# Fitting a nanobody to a STAS protein from Leptonema illini

The target is the sulfate transporter/antisigma-factor antagonist STAS from Leptonema illini.

Target sequence: MTDLFSVEIQNIAQRPVLRMAGELTAEGESRLTAAFESLIQASPEQVVFDFSEVKYINSGGISILLNLISRSRFEGKKILFAGLTRHLRKVVEIVGMDEFVQIVDRLD

The site is mostly helical. One stretch runs from the loop residues Ile57 and Asn58 into a helix spanning Ser59 to Ser70, and another runs from His87 to Phe100. The binder is a 126-residue nanobody, numbered sequentially along its chain, and it starts without a convincing pose on the target.

Starting binder: QVQLVESGGGLVQAGGSLRLSCAVSGRTSDTAIMGWFRQAPGKEREFVATILWSTGIALYADSVKGRFTISRDTAKNMVFLQMNSLKIEDTALYYCAVALDDGPVGGGLGGFFQYWGQGTQVTVSS

Computed backbone of the complex, before any changes:
Amino acid sequence: MTDLFSVEIQNIAQRPVLRMAGELTAEGESRLTAAFESLIQASPEQVVFDFSEVKYINSGGISILLNLISRSRFEGKKILFAGLTRHLRKVVEIVGMDEFVQIVDRLD
Amino acid sequence: QVQLVESGGGLVQAGGSLRLSCAVSGRTSDTAIMGWFRQAPGKEREFVATILWSTGIALYADSVKGRFTISRDTAKNMVFLQMNSLKIEDTALYYCAVALDDGPVGGGLGGFFQYWGQGTQVTVSS
């Protein structure tokens, strides 16, 4: 069985990472929210959203991200978005999400 | 189908205030994202503010933070932009736009906001 959206929790370079894949839409809300809530239970200093395998995002997907980011109450520079394509980066910027997160090119 | 009608533009002196309204008709969704954009003469269209329909979470361009406030009225299907402490550089054609969750379609910057109004002119004089 193949889902349109998947998410895994990983630790990369001692940072907790939500590794997402597929199409991030409203259908992914429960899956992404559950992964995020599991990840933040350890009260991490940073949380990384890895978009490198995300093929598509719409307003439903953006709404999920904004809800999670606002609920975290992290200082605005402690949420990182990594692996954005040029097109997805423009979407993040056009909706103003870069006010809440730091955009990085990739994880090391 | 969604239609957007902006109103409230006009001529205002620098330091003044203006409130833009956007009436949204047709289908909306809990995950809709509403926004205000502007285009000044000789410049590209730029982001001003967005608001999540369901929660009211708002984001702003740096150039308008502290001066502009986006809000929405879910019962009346309206979005507003309160503009205070207006500057000459705020002169532009202001557009209301909405991004709906119409299912997975090919993405791209130009396709994220599917519906746009025709714009309302704001002119700030010294």

All structures and binding effects here are computed, not measured.

## Step 1: L52W, A99R, D101Q and L109V

The L52W, A99R, D101Q, L109V variant of the binder is predicted to lose affinity. It puts a bulky indole in CDR2 and makes CDR3 more positive. Neither it nor the start docks reliably, so contacts cannot explain the loss.

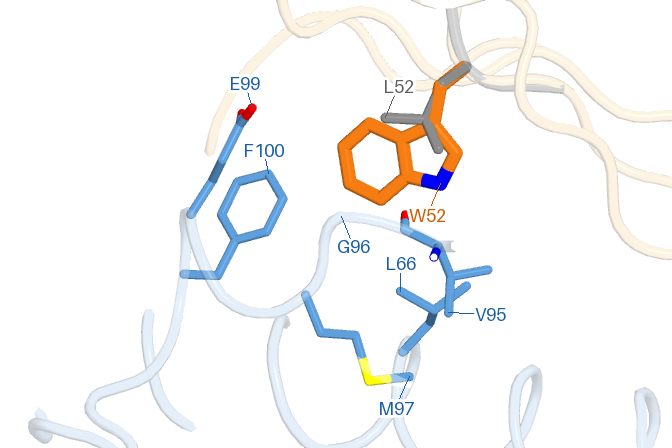
Binder mutation L52W near target Leu66, Val95 and Phe100, with the old side chain gray, the new one orange and target residues blue. Each close-up shows one of several predicted models, with close polar atoms joined by dashes; only those that persist from model to model count as bonds in the text.

## Step 2: I33N, T50L, L52E and L109I

Given I33N, T50L, L52E and L109I, the binder is expected to bind worse than the start. Hydrophobic side chains at 33 in CDR1 and 52 in CDR2 turn polar, which could remove useful packing surface, but there is no dependable pose to check this against.

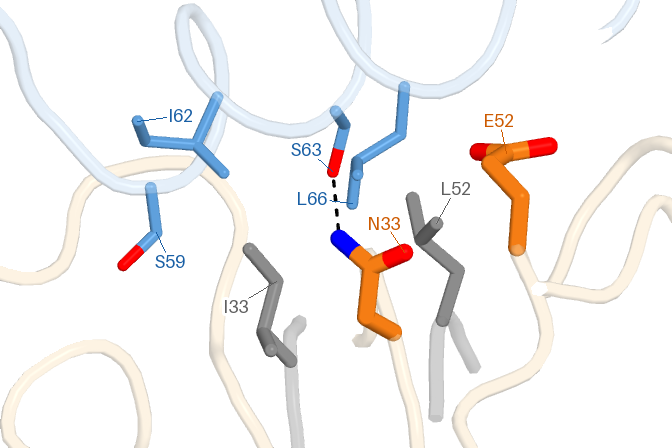
Binder mutations I33N and L52E beside target Ile62, Ser63 and Leu66.

## Step 3: I33T, T55N and A99L

Set against the start, the I33T, T55N, A99L variant is a weaker binder in the prediction. CDR1 and CDR2 become more polar while CDR3 gains a leucine. The placement remains uncertain, and so does the cause.

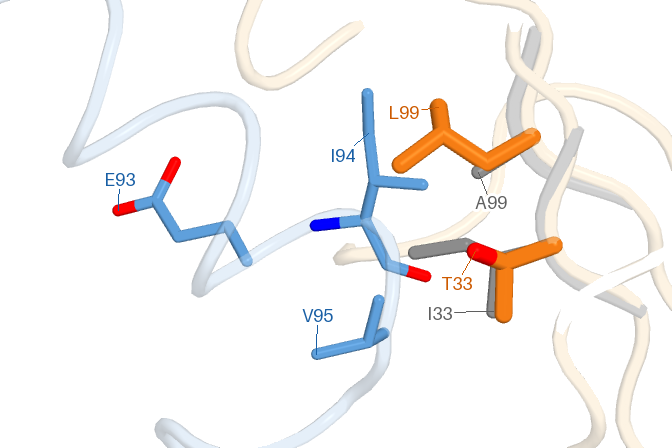
Binder mutations I33T and A99L with target Glu93, Ile94 and Val95.

## Step 4: T31I, D101L and V105G

With T31I, D101L and V105G introduced, predicted affinity holds about steady. CDR1 gains a hydrophobic group, and CDR3 loses a charge and a branched side chain. No clear pose emerges, and the start remains the best design so far.

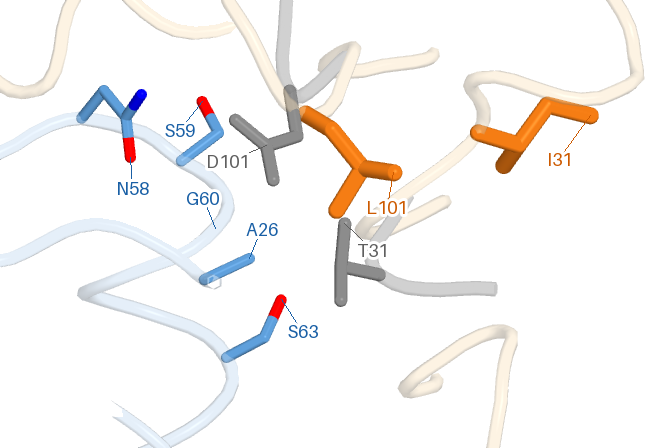
Binder mutations D101L and T31I near target Ser59, Gly60 and Ser63.

## Step 5: D101L, V105T and G106D

Should the binder carry D101L, V105T and G106D, all in CDR3, its affinity is expected to rise. A credible pose now appears. Binder Leu101 makes a backbone-to-backbone hydrogen bond with target Gly60. Binder Thr105 hydrogen-bonds to the backbone of target Ile57 and packs against Ile57, Asn58 and Val91. Binder Asp106 rests on target His87 and bonds to it through the backbone.

Threonine keeps valine's branched shape while adding a hydroxyl, which plausibly suits a spot offering both backbone and hydrophobic side chains. D101L brought no gain with different partners in step 4, and no mutation here is isolated. All three are carried forward.

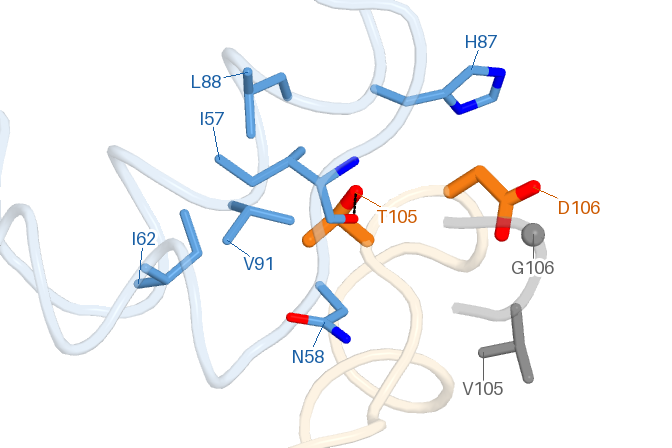
Binder mutations V105T and G106D with target Ile57, Asn58, His87 and Val91.

## Step 6: T50N and L100G

Variant T50N, L100G is modelled as a poorer binder than the best design so far. In CDR2, binder Thr50 had packed against target Val95 and hydrogen-bonded to its backbone, while Leu100 in CDR3 had a backbone bond to target Ser59. The variant has no reliable pose, so it is unclear which contact gives way.

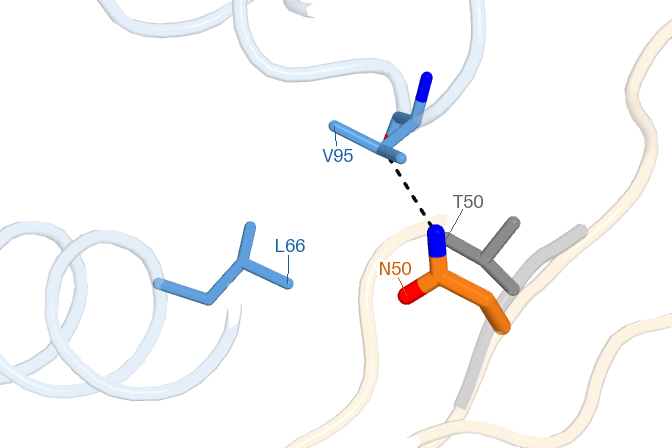
Binder mutation T50N beside target Leu66 and Val95.

## Step 7: L52H, L59F, D102Y and F112K

The L52H, L59F, D102Y, F112K variant loses a great deal of predicted affinity, and its pose becomes uncertain. In CDR2, binder Leu52 had lain against target Ser63 and Asn67, and Leu59 against target Leu66, Gly96 and Phe100. In CDR3, Asp102 only grazed the target, but Phe112 covered target Ser59, Ile62, Val91 and Val95. Placing lysine's charge on that largely hydrophobic patch is a likely cost, though the other mutations may contribute.

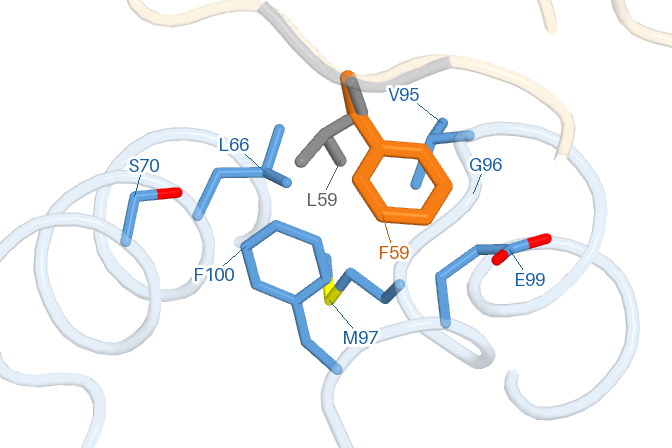
Binder mutation L59F with target Leu66, Gly96 and Phe100.

## Step 8: I57G and L101P

If the binder is given I57G and L101P, it is predicted to bind worse. Binder Ile57 in CDR2 had packed against target Ser70, and Leu101 had bonded to the Gly60 backbone. Glycine removes a side chain and proline restricts the loop, but with no trustworthy pose for the variant, neither can be singled out.

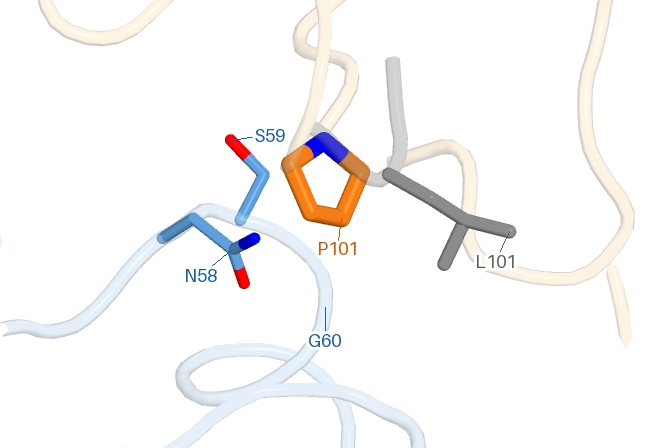
Binder mutation L101P near target Asn58, Ser59 and Gly60.

## Step 9: G103S and G110N

The G103S, G110N variant, compared with the best design so far, is predicted to be a stronger binder. Both positions lie in CDR3. Binder Ser103 keeps the backbone hydrogen bonding that glycine made with target Ser59, and position 110 has no consistent target contact before or after.

The gains appear nearby: binder Leu101 adds a backbone bond to target Ser59, and Thr105 now also packs against target Ile62. Replacing flexible glycines may help the loop settle into its bound shape. Both mutations are kept.

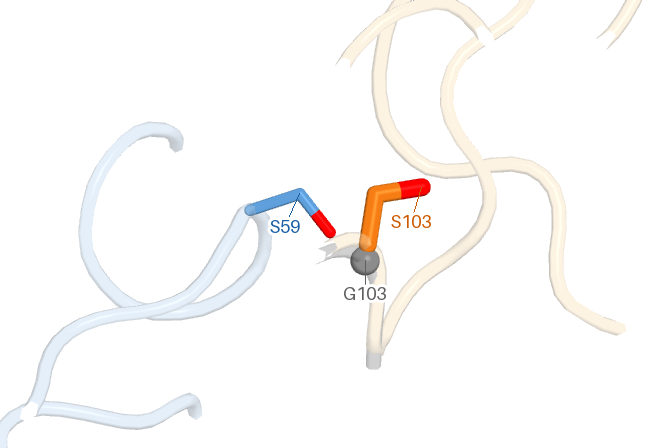
Binder mutation G103S next to target Ser59.

## Step 10: T50Y, I57M, T105V and F112Y

With T50Y, I57M, T105V and F112Y in place, computed affinity falls sharply and the pose is no longer dependable. Binder Thr50 had sat against target Val95, and binder Ile57 against target Asn67. Tyrosine may be too large at 50, and at 112 it brings a hydroxyl to a hydrophobic patch. Meanwhile Thr105, which had bonded to the backbone of target Ile57, gives up its hydroxyl. Any of these could matter.

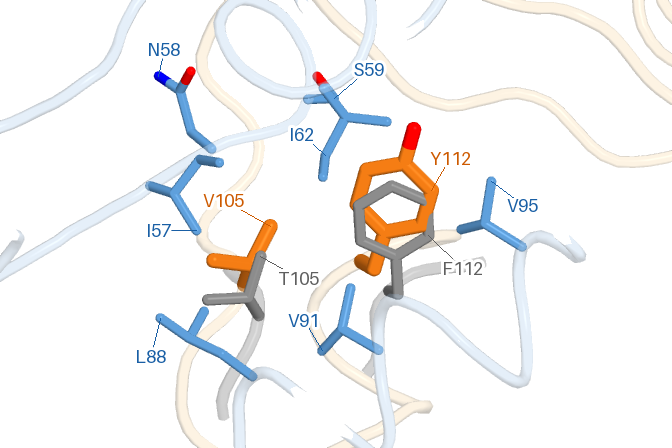
Binder mutations T105V and F112Y with target Ile57, Ile62, Val91 and Val95.

## Step 11: T50N, I57G, L100G and L101P

Should the binder carry T50N, I57G, L100G and L101P, its affinity is expected to rise substantially. Binder Asn50 keeps the hydrogen bond to the backbone of target Val95, though not threonine's packing. Gly57 gives up the contact with target Asn67 and only brushes Ser70, and Gly100 loses the bond to target Ser59. Pro101 retains the backbone bonds to target Ser59 and Gly60. Elsewhere, binder Ile33 gains contact with target Ser63, and framework Asp62 with target Glu99.

These contacts hardly explain so large a gain. Perhaps glycine lets CDR3 turn while the neighboring proline fixes its shape. These same mutations lowered predicted affinity as separate pairs in steps 6 and 8, so their effect seems to depend on one another, on the step 9 mutations, or on both. All four are carried forward.

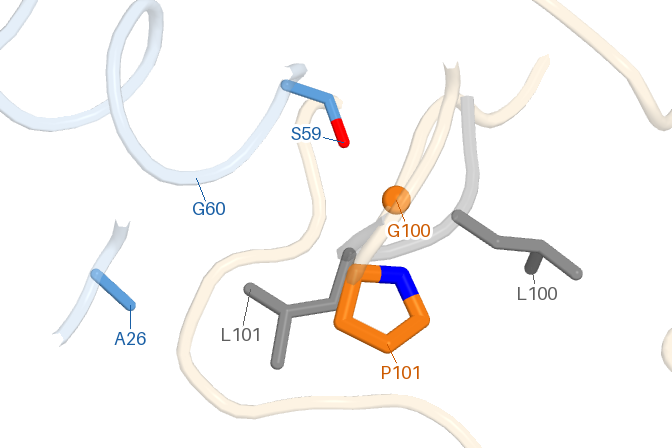
Binder mutations L101P and L100G near target Ala26, Ser59 and Gly60.

## Step 12: G100N, D106Y, G108V and F113W

Variant G100N, D106Y, G108V, F113W behaves in the model as a badly compromised binder, with no settled pose. Binder Gly100 and Gly108 had only skimmed target Ser59 and Ile94 respectively, while Asp106 lay on target His87 and Phe113 on target Ile94 and Val95. Every replacement is larger, so crowding or a distorted CDR3 is a reasonable guess.

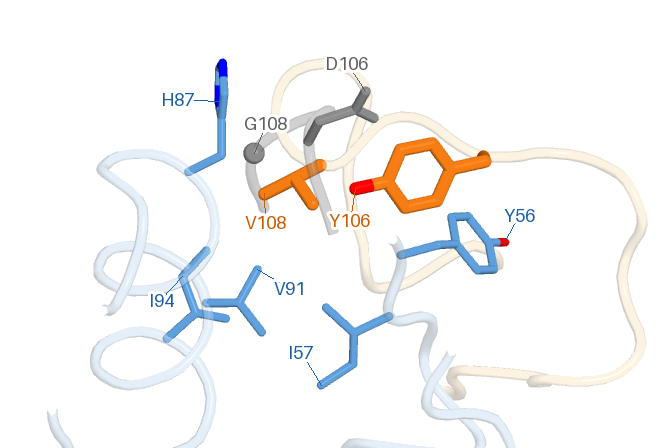
Binder mutations D106Y and G108V with target His87, Val91 and Ile94.

## Step 13: I33V, L52F, S103D and L109F

The I33V, L52F, S103D, L109F variant is predicted to lose much of its affinity, and it cannot be placed reliably. Binder Ile33 and Leu52 had together covered target Ile62, Ser63, Leu66 and Asn67, and Leu109 had packed against target Ile94. The replacements stay hydrophobic but differ in shape, which may spoil the fit. Asp103 also brings a charge to the backbone contact with target Ser59.

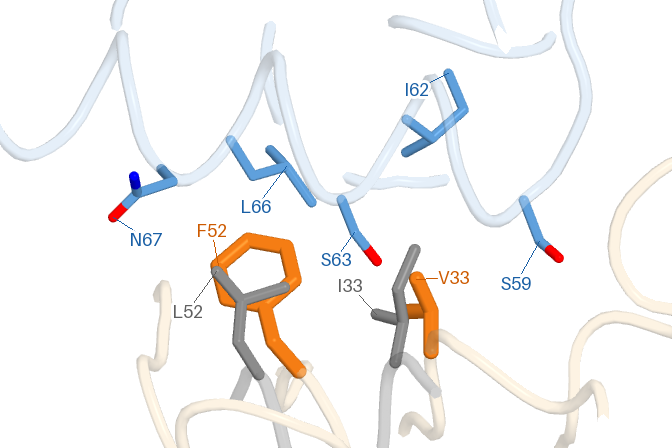
Binder mutations L52F and I33V along target Ile62, Ser63, Leu66 and Asn67.

## Step 14: T55L, S103T, T105G and G108N

Given T55L, S103T, T105G and G108N, the binder is expected to bind far worse. Binder Leu55 packs against target Asn67, which threonine only grazed, and Asn108 stays at the edge of target Ile94.

The damage seems to lie elsewhere in CDR3. Thr103 lacks serine's backbone bonds to target Ser59. Gly105 has a backbone bond to target Ile57 but none of threonine's packing against Ile57, Asn58, Ile62, Leu88 and Val91. Binder Asp106 also leaves target His87.

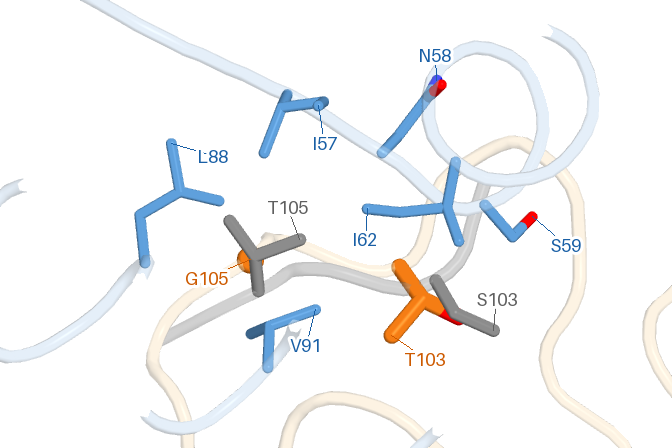
Binder mutations T105G and S103T with target Ile57, Ser59, Leu88 and Val91.

## Step 15: I33R, L59Q, D102N and D106N

Against the best design so far, the I33R, L59Q, D102N, D106N variant is a much weaker predicted binder, without a clear pose. Binder Ile33 and Leu59 had both packed against target Leu66, with Leu59 also reaching target Ser70, Met97 and Phe100. Arginine and glutamine probably suit this greasy surface poorly. The asparagines are milder changes, though they replace aspartates that contacted target Ser59 and His87.

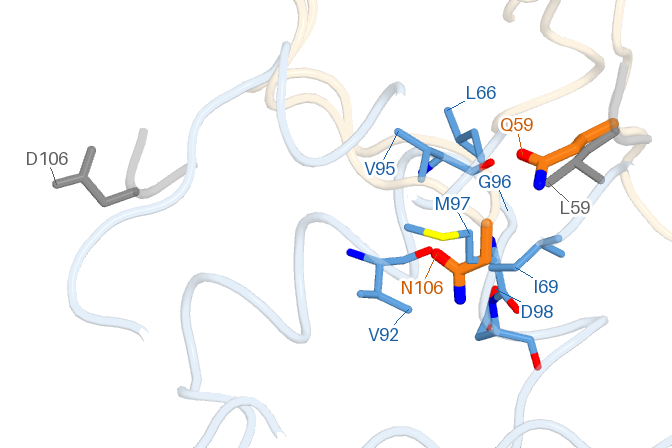
Binder mutation L59Q, shown with D106N, and target Leu66, Ile69, Val95 and Met97.

## Step 16: G57N and S103L

With G57N and S103L introduced, modelled affinity drops steeply. Binder Asn57 gains a hydrogen bond to target Asn67, and Gly100 a backbone bond to target Ser59. However, Leu103 loses serine's bonds to Ser59 and packs against target Ile57 and Asn58, the very residues with which binder Thr105 loses contact. The leucine appears to displace the threonine, and the new bonds do not compensate.

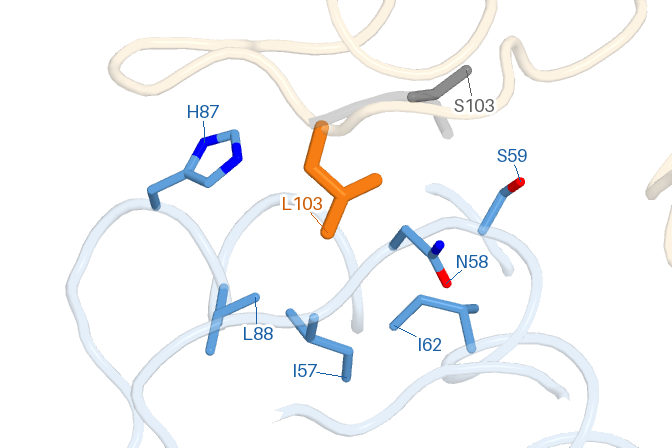
Binder mutation S103L near target Ile57, Asn58 and Ser59.

## Step 17: A58T, P101A, S103G and T105V

Should the binder carry A58T, P101A, S103G and T105V, its affinity is expected to fall a long way. Binder position 58 in CDR2 only brushes target Ser70 either way. Ala101 keeps the bond to target Ser59 but not to Gly60, and Gly103 loses the bonds to Ser59. Val105 still bonds to and packs against target Ile57, yet no longer reaches Ile62 or Leu88.

Binder Thr31 gains a backbone bond to target Ser63, but contacts with target Leu66, His87 and Glu99 are lost. Glycine at 103 bonded well to Ser59 in the step 5 design, so the loss probably reflects a shift of the whole loop.

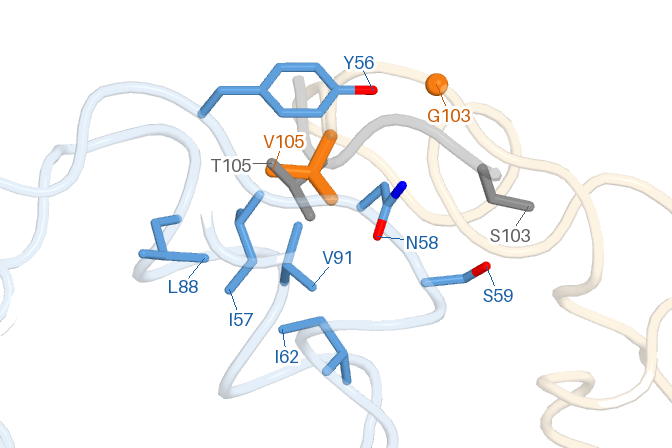
Binder mutations T105V and S103G with target Ile57, Asn58, Ser59 and Ile62.

## What this target wants

The best design overall comes from step 11. It differs from the start by T50N, I57G, L100G, D101P, G103S, V105T, G106D and G110N. It is predicted to bind far better, though confidence in its interface is only moderate.

Final binder: QVQLVESGGGLVQAGGSLRLSCAVSGRTSDTAIMGWFRQAPGKEREFVANILWSTGGALYADSVKGRFTISRDTAKNMVFLQMNSLKIEDTALYYCAVAGPDSPTDGGLNGFFQYWGQGTQVTVSS

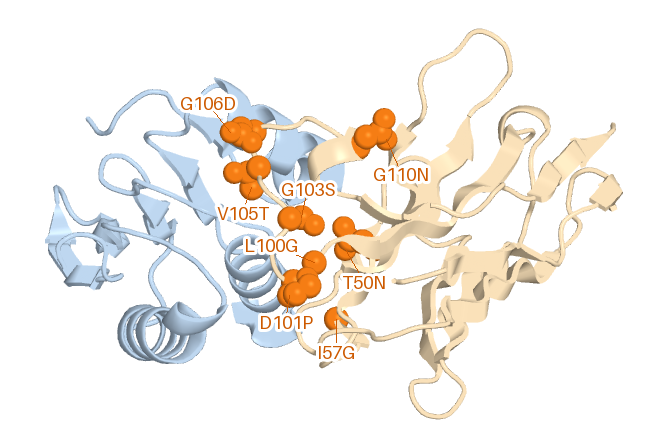
The final complex, with the target pale blue, the binder pale orange and side chains that differ from the start as orange spheres.

The predictions favor a CDR3 that lays its backbone, from Pro101 through Ser103, against target Ser59 and Gly60, with Gly100 just before it. Position 103 seems to need a small side chain, as both threonine and leucine variants lose those bonds at 103. Position 105 suits threonine, which can bond to the backbone of target Ile57 while packing against Ile62, Leu88 and Val91. Binder Asp106 then sits on target His87.

Around this they favor hydrophobic cover. Binder Ile33, Leu52 and Leu59 meet the target helix around Leu66. Binder Leu109, Phe112 and Phe113, with framework Phe37 and Phe47, cover the region of target Ile94 and Val95, while a compact polar residue at binder position 50 bonds to the Val95 backbone. Binder Asp62 lies close to the like-charged target Glu99, a possible weakness that remains untested.

The predictions argue against charged or polar replacements at binder positions 33, 59 and 112, extra bulk at 52 or 103, and stripping the side chain from 105. Because every variant changes several residues at once, these are preferences of combinations, and a mutation that fares poorly in one setting may fare well in another.